The target, a bacterial YqgF/RNase H-like domain-containing protein: MSDNPKKWILAIDPGSDKVGFAVVNYDLSHGEMGIVYLAELHRMFKRLCEVPVETAPQAVVIGNGTAAAIVCRLYNALELELPVRFAEEKNTTYKARARYFADNPPTGFWRLVPIGLQLPARPVDDYAAWLIGEKYLVENKLVEPAQ

The starting design, a 94-residue minibinder: MKEVEERLKELLEKYGEKEGDEYVSTPEDLRKIFSEAFITFLEQPKVDLLLKIYDRIVENNDINSPYGKRIYVSFAEDIIEVIEDFEEEEKENQ

Here is the predicted structure of the unmutated complex.
């Protein structure tokens, strides 16, 4: 029997206004994901990271975008002990759009319009964070299939 | 810490309304105010101070209440008092 907690990382799509986050499991599935304002970022970090060590993420993984420094400085101010890692952010926004539409396919009239002419109904920063976490796990050979 | 006080006053007036000794805002505007403040002051100890002020305001208001979206910020209690406490703590750590 296995009672070991599922390994996961907290992936971050940084931004100066809105920040995407995703719980990314080592099988590449996601847990909780969402979008928070920069002002709420510290509360999200505390909620997900100030937890018992057996349930804590293995790392905080931040996309290597223009706002990564802002997020990193806010994380460091909290004096949390989880390692911070960075991942390449190239093409994550484009791929996040595609995953959003896979989960939220057009309905009604919009099924007749090519997907390339449509915009997501909301920001997709959470999907971008999920992709950032996947990229980190794949590139570091950390993926563990669910079975 | 006068810079943080002055910037927050400017932002509260930009995004909210002054009613007596308080500023009236919304959860969305409060988040904008503090996001802009963090961008202005990305240096310690001002980052820590801003986090403490934000938390004080959130603790004194129910920003997730289904009944209302008004945030009341007491400049004296939520900002000045937190600044004074923060400055006293820094003196004790030196």
């Amino acid at each position: 029997m296995s009672d070991n907690p599922k390994k996961w990382i907290l992936a971050i799509d940084p931004g100066s206004d809105k920040v995407g986050f995703a719980v990314v499991n080592y099988d590449l599935s996601h847990g909780e994901m969402g979008i928070v304002y920069l002002a709420e970022l510290h509360r999200m970090f505390k909620r997900l990271c100030e937890v018992p060590v057996e349930t804590a993420p293995q790392a905080v993984v931040i996309g290597n975008g223009t706002a990564a420094a802002i997020v990193c400085r806010l994380y460091n101010a909290l004096e949390l002990e989880l390692p911070v890692r960075f991942a390449e952010e190239k093409n994550t926004t484009y791929k996040a759009r595609a995953r959003y539409f896979a989960d939220n396919p057009p309905t009604g009239f919009w099924r007749l319009v090519p997907i390339g002419l449509q915009l997501p109904a909301r920001p997709v920063d959470d999907y971008a964070a999920w992709l950032i976490g996947e990229k980190y796990l794949v590139e570091n050979k950390l993926v563990e299939p669910a079975q | 810490m006068k810079e943080v006080e002055e910037r927050l006053k400017e932002l509260l007036e930009k995004y909210g309304e002054k009613e007596g000794d308080e500023y009236v805002s919304t959860p969305e505007d409060l988040r904008k105010i503090f996001s802009e403040a963090f961008i202005t002051f990305l240096e310690q100890p001002k980052v820590d101070l801003l986090l403490k002020i934000y938390d004080r305001i959130v603790e004194n208001n129910d920003i997730n209440s289904p009944y209302g979206k008004r945030i009341y910020v007491s400049f004296a209690e939520d900002i000045i008092e937190v600044i004074e406490d923060f400055e006293e703590e820094e003196k004790e750590n030196q």

The site on the target was mostly helical. One side included Leu38, Ala39, Glu40, His42 and Arg43, with Tyr37 on the adjoining strand; the other included Ile70, Arg73, Leu74 and Ala77. The binder met it with its second and third helices and the loop between them. All structures and binding outcomes described here were predicted by computation, and none was measured in a lab. Mutations always refer to the binder.

## Trial 1: V47Y, Y54F, D55Q

Together, V47Y, Y54F and D55Q scored far below the starting design, and the variant could not be placed reliably on the target. Binder Tyr54 had hydrogen-bonded to target Glu40, while binder Asp55 had engaged target His42 and Arg43. Phenylalanine lacks the hydroxyl and glutamine the charge, so either loss may have mattered, as may the extra bulk at position 47.

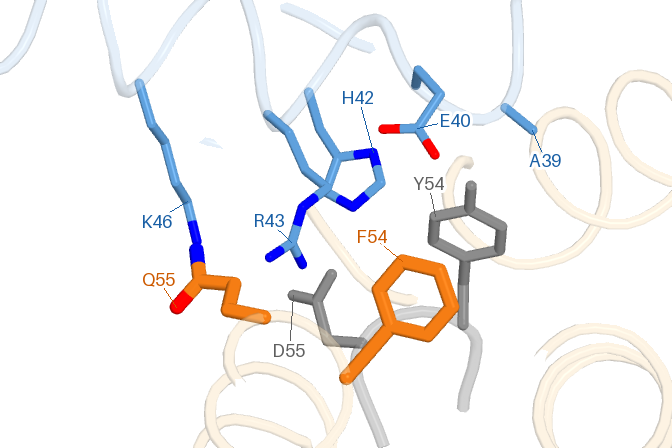
Y54F and D55Q overlaid on the earlier pose near target Glu40, His42 and Arg43, with old side chains gray, new ones orange and target residues blue. The close-ups each come from a single predicted structure, whose polar contacts are dashed; only those that persist from model to model count as bonds in the text.

## Trial 2: L51K

The calculation strongly disfavored L51K and gave no dependable binding mode. Binder Leu51, on the third helix, had rested against target His42. A charged side chain probably cost too much to tuck into a spot that had held a hydrocarbon.

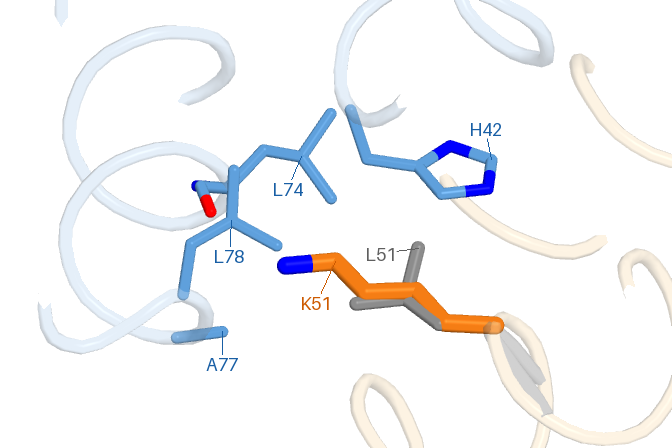
L51K overlaid on the earlier pose, with target His42, Leu74, Ala77 and Leu78.

## Trial 3: F38Y, L42K

F38Y with L42K scored below the starting design, and its placement was uncertain. Binder Phe38 had lain against target Ala39 and Leu74. Binder Leu42 had touched target Ile70, with its backbone hydrogen-bonded to target Arg73. A hydroxyl in a nonpolar patch or a lysine near an arginine could each explain the drop.

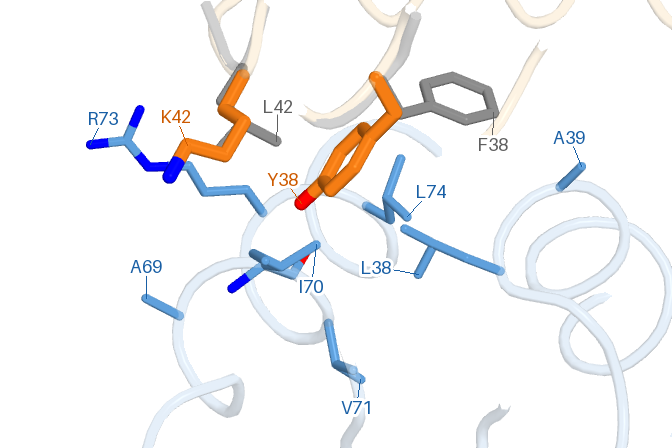
F38Y and L42K overlaid on the earlier pose, with target Ala39, Ile70, Arg73 and Leu74.

## Trial 4: Q44E, L51I, E59D

The combination of Q44E, L51I and E59D scored above the start and became the best design so far. Binder Asp59 formed a salt bridge to target Arg43, where the glutamate had made no lasting contact. Binder Ile51 kept the packing against target His42, and binder Glu44 grazed target Arg73, Asn76 and Ala77. The new charge pair was a plausible contributor, but no mutation was tested alone.

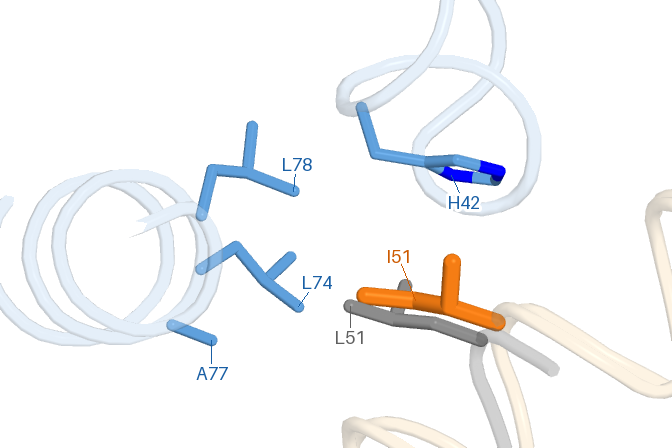
L51I beside target His42, Leu74, Ala77 and Leu78.

## Trial 5: V47D, D55W, Y67V

V47D, D55W and Y67V were heavily disfavored relative to the trial 4 design, and no credible complex emerged. Aspartate put a charge where binder Val47 had met target Leu74, and tryptophan removed the carboxylate that had held target His42 and Arg43. Both seemed likelier causes than the change at binder Tyr67, which had no consistent target contact.

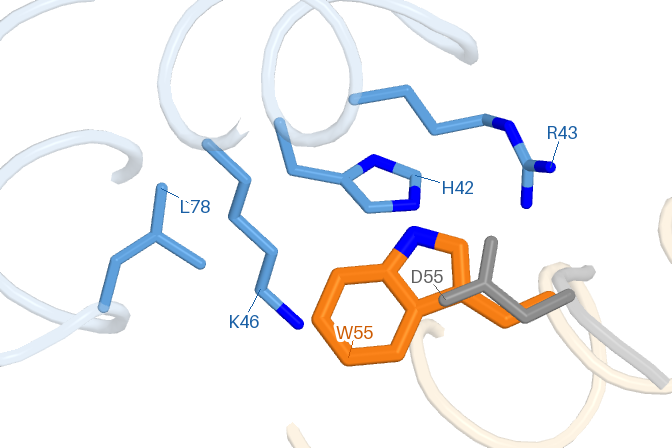
D55W overlaid on the earlier pose, with target His42, Arg43, Lys46 and Leu78.

## Trial 6: R31H, V47M, D55W

With R31H, V47M and D55W, the binder scored far below the best design so far and had no reliable bound position. The mutations removed two salt-bridging side chains: binder Arg31, paired with target Glu40, and binder Asp55, paired with target Arg43. D55W was shared with trial 5, which made it a suspect without isolating it.

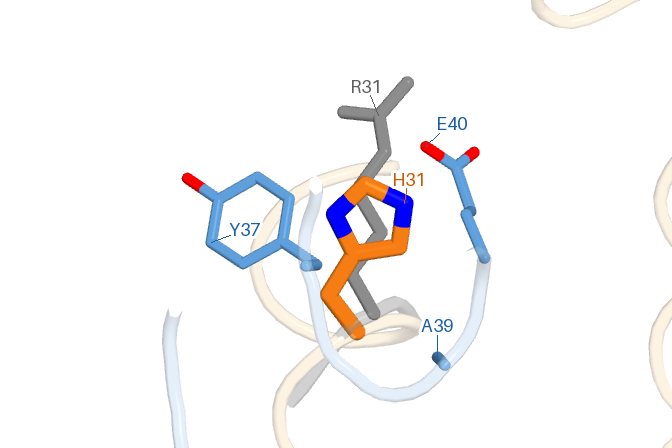
R31H overlaid on the earlier pose, with target Tyr37, Ala39 and Glu40.

## Trial 7: Y54I

On its own, Y54I was disfavored. Binder Tyr54 had covered target Ala39, Glu40 and His42 and hydrogen-bonded to that glutamate; isoleucine only brushed the alanine and histidine. The backbone hydrogen bond from binder Leu42 to target Arg73 also disappeared. A shorter, nonpolar side chain apparently could not span this surface.

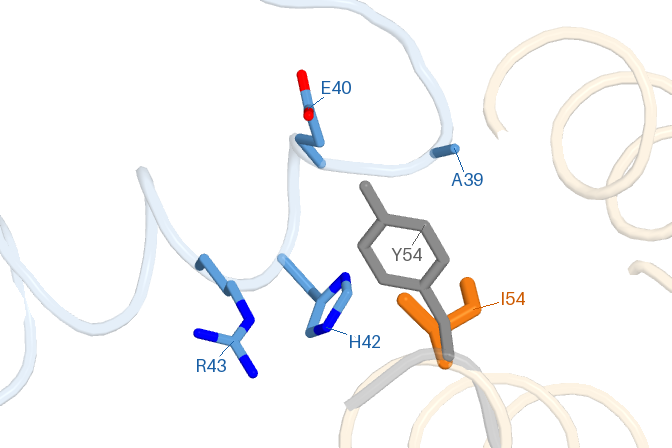
Y54I beside target Ala39, Glu40, His42 and Arg43.

## Trial 8: R31H, E43D

The calculation favored R31H with E43D, and both were carried forward. Binder His31 still lay against target Tyr37 and Glu40, though without arginine's salt bridge. Binder Glu43 had by then only skimmed target Arg73, and aspartate made no lasting contact.

Elsewhere, binder Glu44 gained a hydrogen bond to target Asn76 and binder Asp55 a salt bridge to target Lys46, while binder Leu42 left target Ile70. The benefit may therefore have been indirect. The result also suggested that R31H had not been the main problem in trial 6.

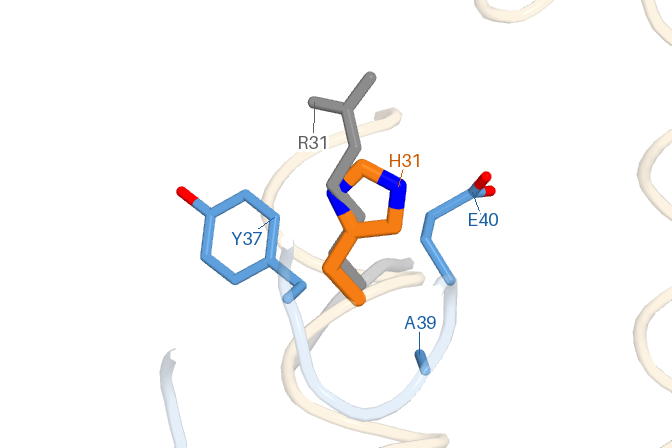
R31H beside target Tyr37, Ala39 and Glu40.

## Trial 9: D48K

D48K scored above the trial 8 design and was kept. Binder Asp48 had hardly reached target Ala77, whereas lysine lay along target Ala77 and Glu79 and formed a salt bridge with the latter. Replacing an acid with a base near that glutamate was the likely advantage. Binder Glu44 and Val47 also settled against target Ala77. The gain came although the recent links to target Asn76 and Lys46 were lost and binder Glu44 now sat near the like charge of target Glu79.

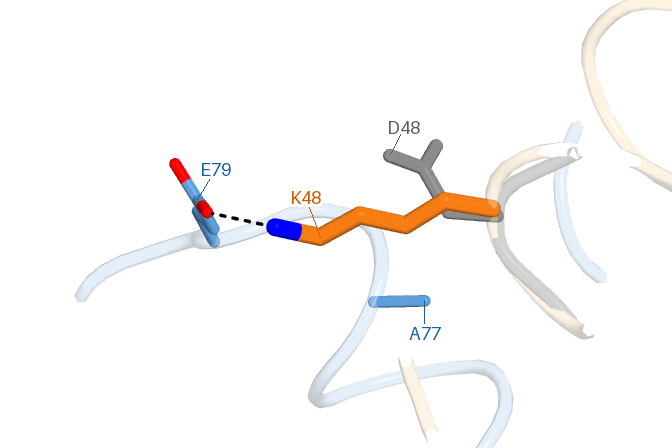
D48K beside target Ala77 and Glu79.

## Trial 10: H31Q, F34Q, K48S

H31Q, F34Q and K48S together scored below the trial 9 design. Binder Ser48 lost the salt bridge to target Glu79, and binder Gln31 kept target Tyr37 but gave up Ala39 and Glu40. Binder Gln34 made fuller contact with target Ala39 than phenylalanine had, yet binder Ser35 lost its hydrogen bond to that alanine's backbone. The losses presumably outweighed the gains.

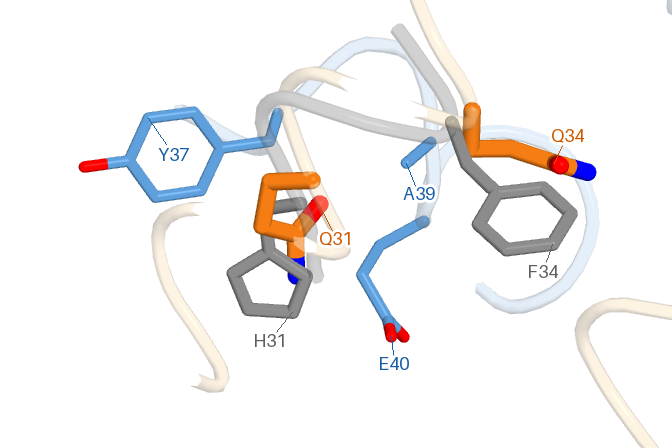
H31Q and F34Q beside target Tyr37, Ala39 and Glu40.

## Trial 11: H31R, D43E, N64Y

A variant carrying H31R, D43E and N64Y scored about level with the best design so far and was not adopted. Binder Tyr64 added hydrogen bonds to target Glu40 and Arg43, while binder Arg31 retained only target Tyr37. Binder position 43 stayed out of steady contact. The effects may have cancelled, or each may have been small.

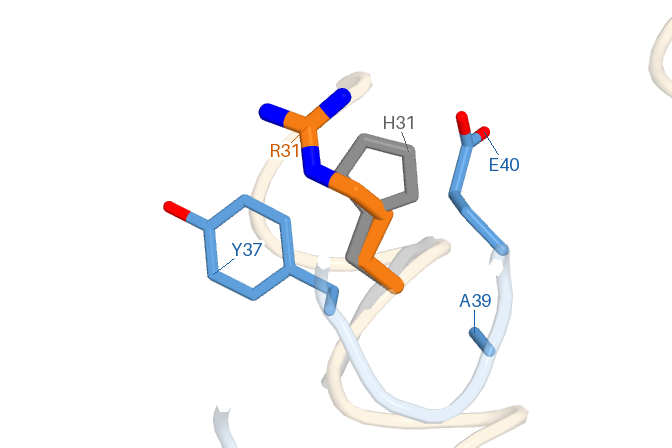
H31R beside target Tyr37, Ala39 and Glu40.

## Trial 12: E44F, D55N

E44F paired with D55N was disfavored by the calculation. Binder Phe44 removed the like-charge pairing with target Glu79 and leaned on target Arg73 and Asn76, while binder Leu42 lost contact with that arginine. Binder Asn55 hydrogen-bonded to target His42 and Arg43 but could not form a salt bridge. Either the missing charge at position 55 or the rearranged packing could have been responsible.

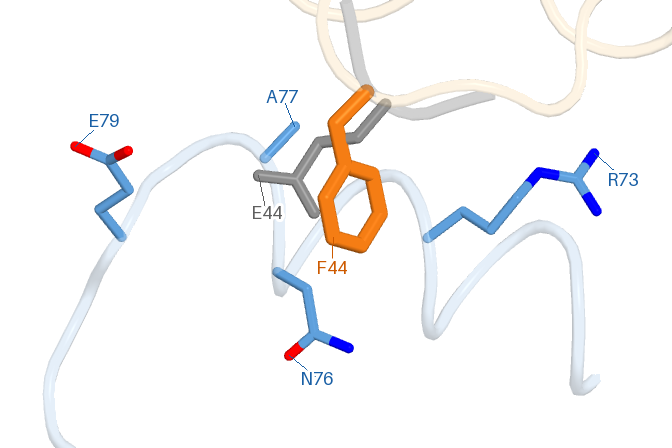
E44F beside target Arg73, Asn76, Ala77 and Glu79.

## Trial 13: H31D, K48F, I51Y

H31D, K48F and I51Y scored far below the best design so far, leaving no trustworthy arrangement to inspect. The old contacts suggested several liabilities: an acid next to target Glu40, no positive partner for target Glu79, and a large ring where binder Ile51 had fitted against target His42 and Leu74.

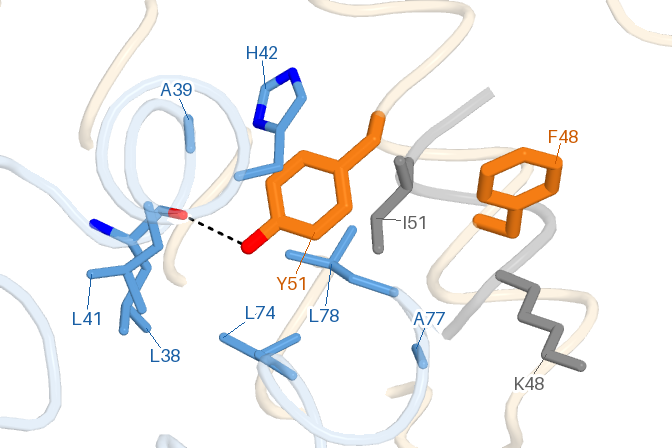
I51Y and K48F with target residues including His42, Leu74, Ala77 and Leu78.

## Trial 14: K48R, Y54L

The calculation strongly disfavored K48R with Y54L. Binder Arg48 preserved the salt bridge to target Glu79 but not lysine's packing. Binder Leu54 touched target Ala39 and His42 but lost Glu40 and Arg43. On the binder's second helix, His31, Ser35 and Phe38 also shed contacts. Trial 7 pointed to the missing tyrosine as a cause, although K48R may have contributed.

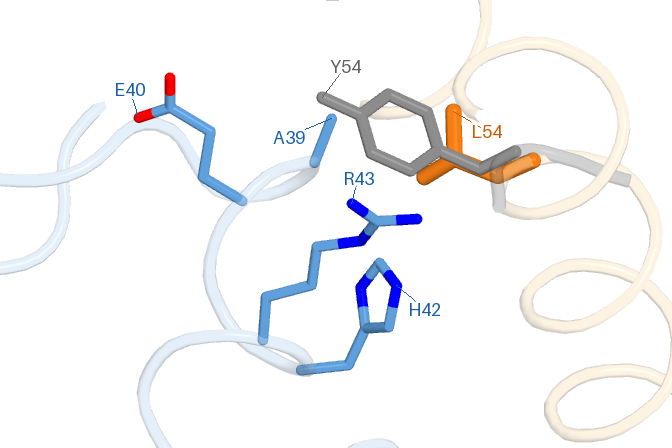
Y54L beside target Ala39, Glu40, His42 and Arg43.

## Trial 15: L42F, I51K, D59I

Combining L42F, I51K and D59I gave a variant that scored far below the best design so far and had no clear bound orientation. Lysine at binder position 51 had been enough for a large drop in trial 2, so it was the leading suspect. Binder Leu42 had rested on target Arg73, and binder Asp59 by then only grazed target Arg43; the effects of replacing them could not be separated.

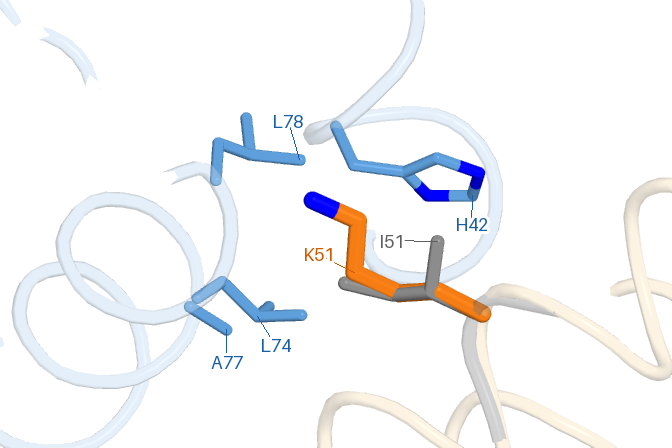
I51K overlaid on the earlier pose, with target His42, Leu74, Ala77 and Leu78.

## Trial 16: F34L

F34L alone was strongly disfavored. Both side chains made only glancing contact with target Ala39, so direct contacts did not explain the result. Binder Tyr54 did lose its hydrogen bond to target Glu40, hinting that binder Phe34 helped position other interface residues.

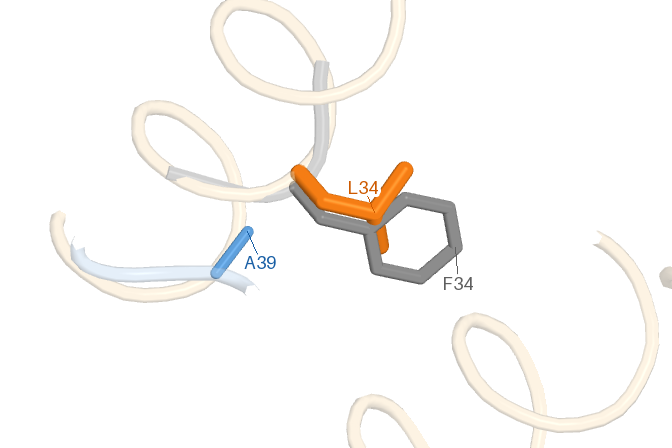
F34L beside target Ala39.

## Trial 17: I51N, Y54L

I51N with Y54L scored far below the best design so far, and the complex could not be modelled with confidence. Asparagine brought a polar group to the spot facing target His42 and Leu74, while leucine removed the hydroxyl that had reached target Glu40. Earlier trials suggested that both could have hurt.

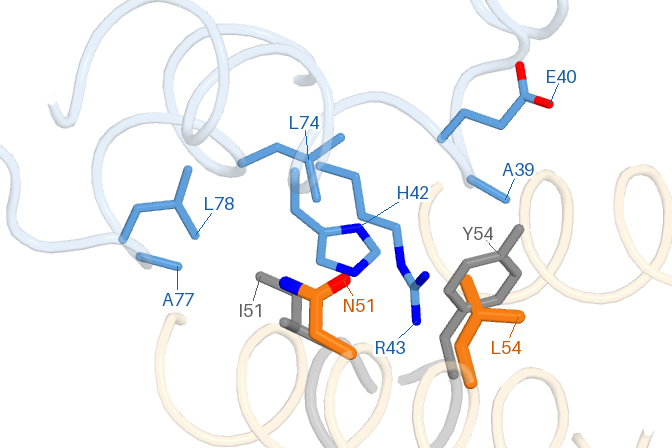
Y54L and I51N with target residues including Ala39, Glu40, His42 and Leu74.

## The final design and what this target wants

The best design overall came from trial 9. It carried R31H, E43D, Q44E, D48K, L51I and E59D, scored far above the start and had a confidently predicted interface.

Its sequence: MKEVEERLKELLEKYGEKEGDEYVSTPEDLHKIFSEAFITFLDEPKVKLLIKIYDRIVDNNDINSPYGKRIYVSFAEDIIEVIEDFEEEEKENQ

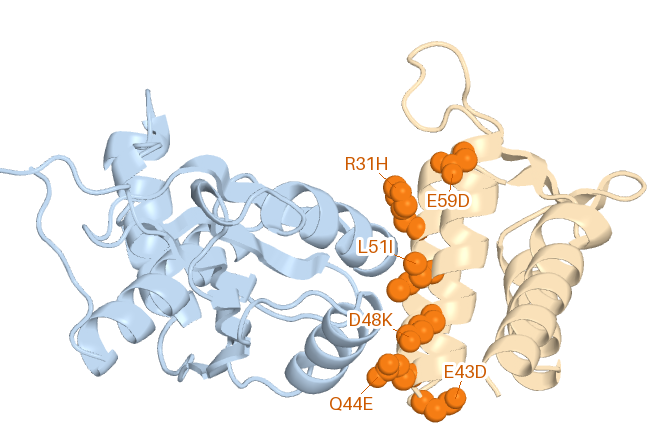
The whole final complex, with the target pale blue, the binder pale orange and side chains that differ from the start as orange spheres.

On the binder's third helix, the predictions favored tyrosine at 54, spanning target Ala39, Glu40, His42 and Arg43 and hydrogen-bonding to the glutamate. They favored aliphatic residues at binder positions 47 and 51, facing target Leu74, with complementary charges nearby: binder Lys48 for target Glu79 and binder Asp55 for target His42 and Arg43. The lysine's benefit was isolated, whereas positions 47 and 55 were only changed alongside others.

On the binder's second helix and the following loop, the favored design placed His31 against target Tyr37 and Glu40, binder Ser35 at the backbone of target Ala39, and binder Phe38, Ile39 and Leu42 against target Leu74, Ser16 and Arg73, respectively. The predictions also favored keeping binder Phe34, despite its slight contact.

They argued most directly against lysine at binder position 51 and against trading the rings at 34 or 54 for aliphatic side chains. With less certainty, they also disfavored polar or bulky replacements at 47 and 51, and removal of the charge at 48 or 55.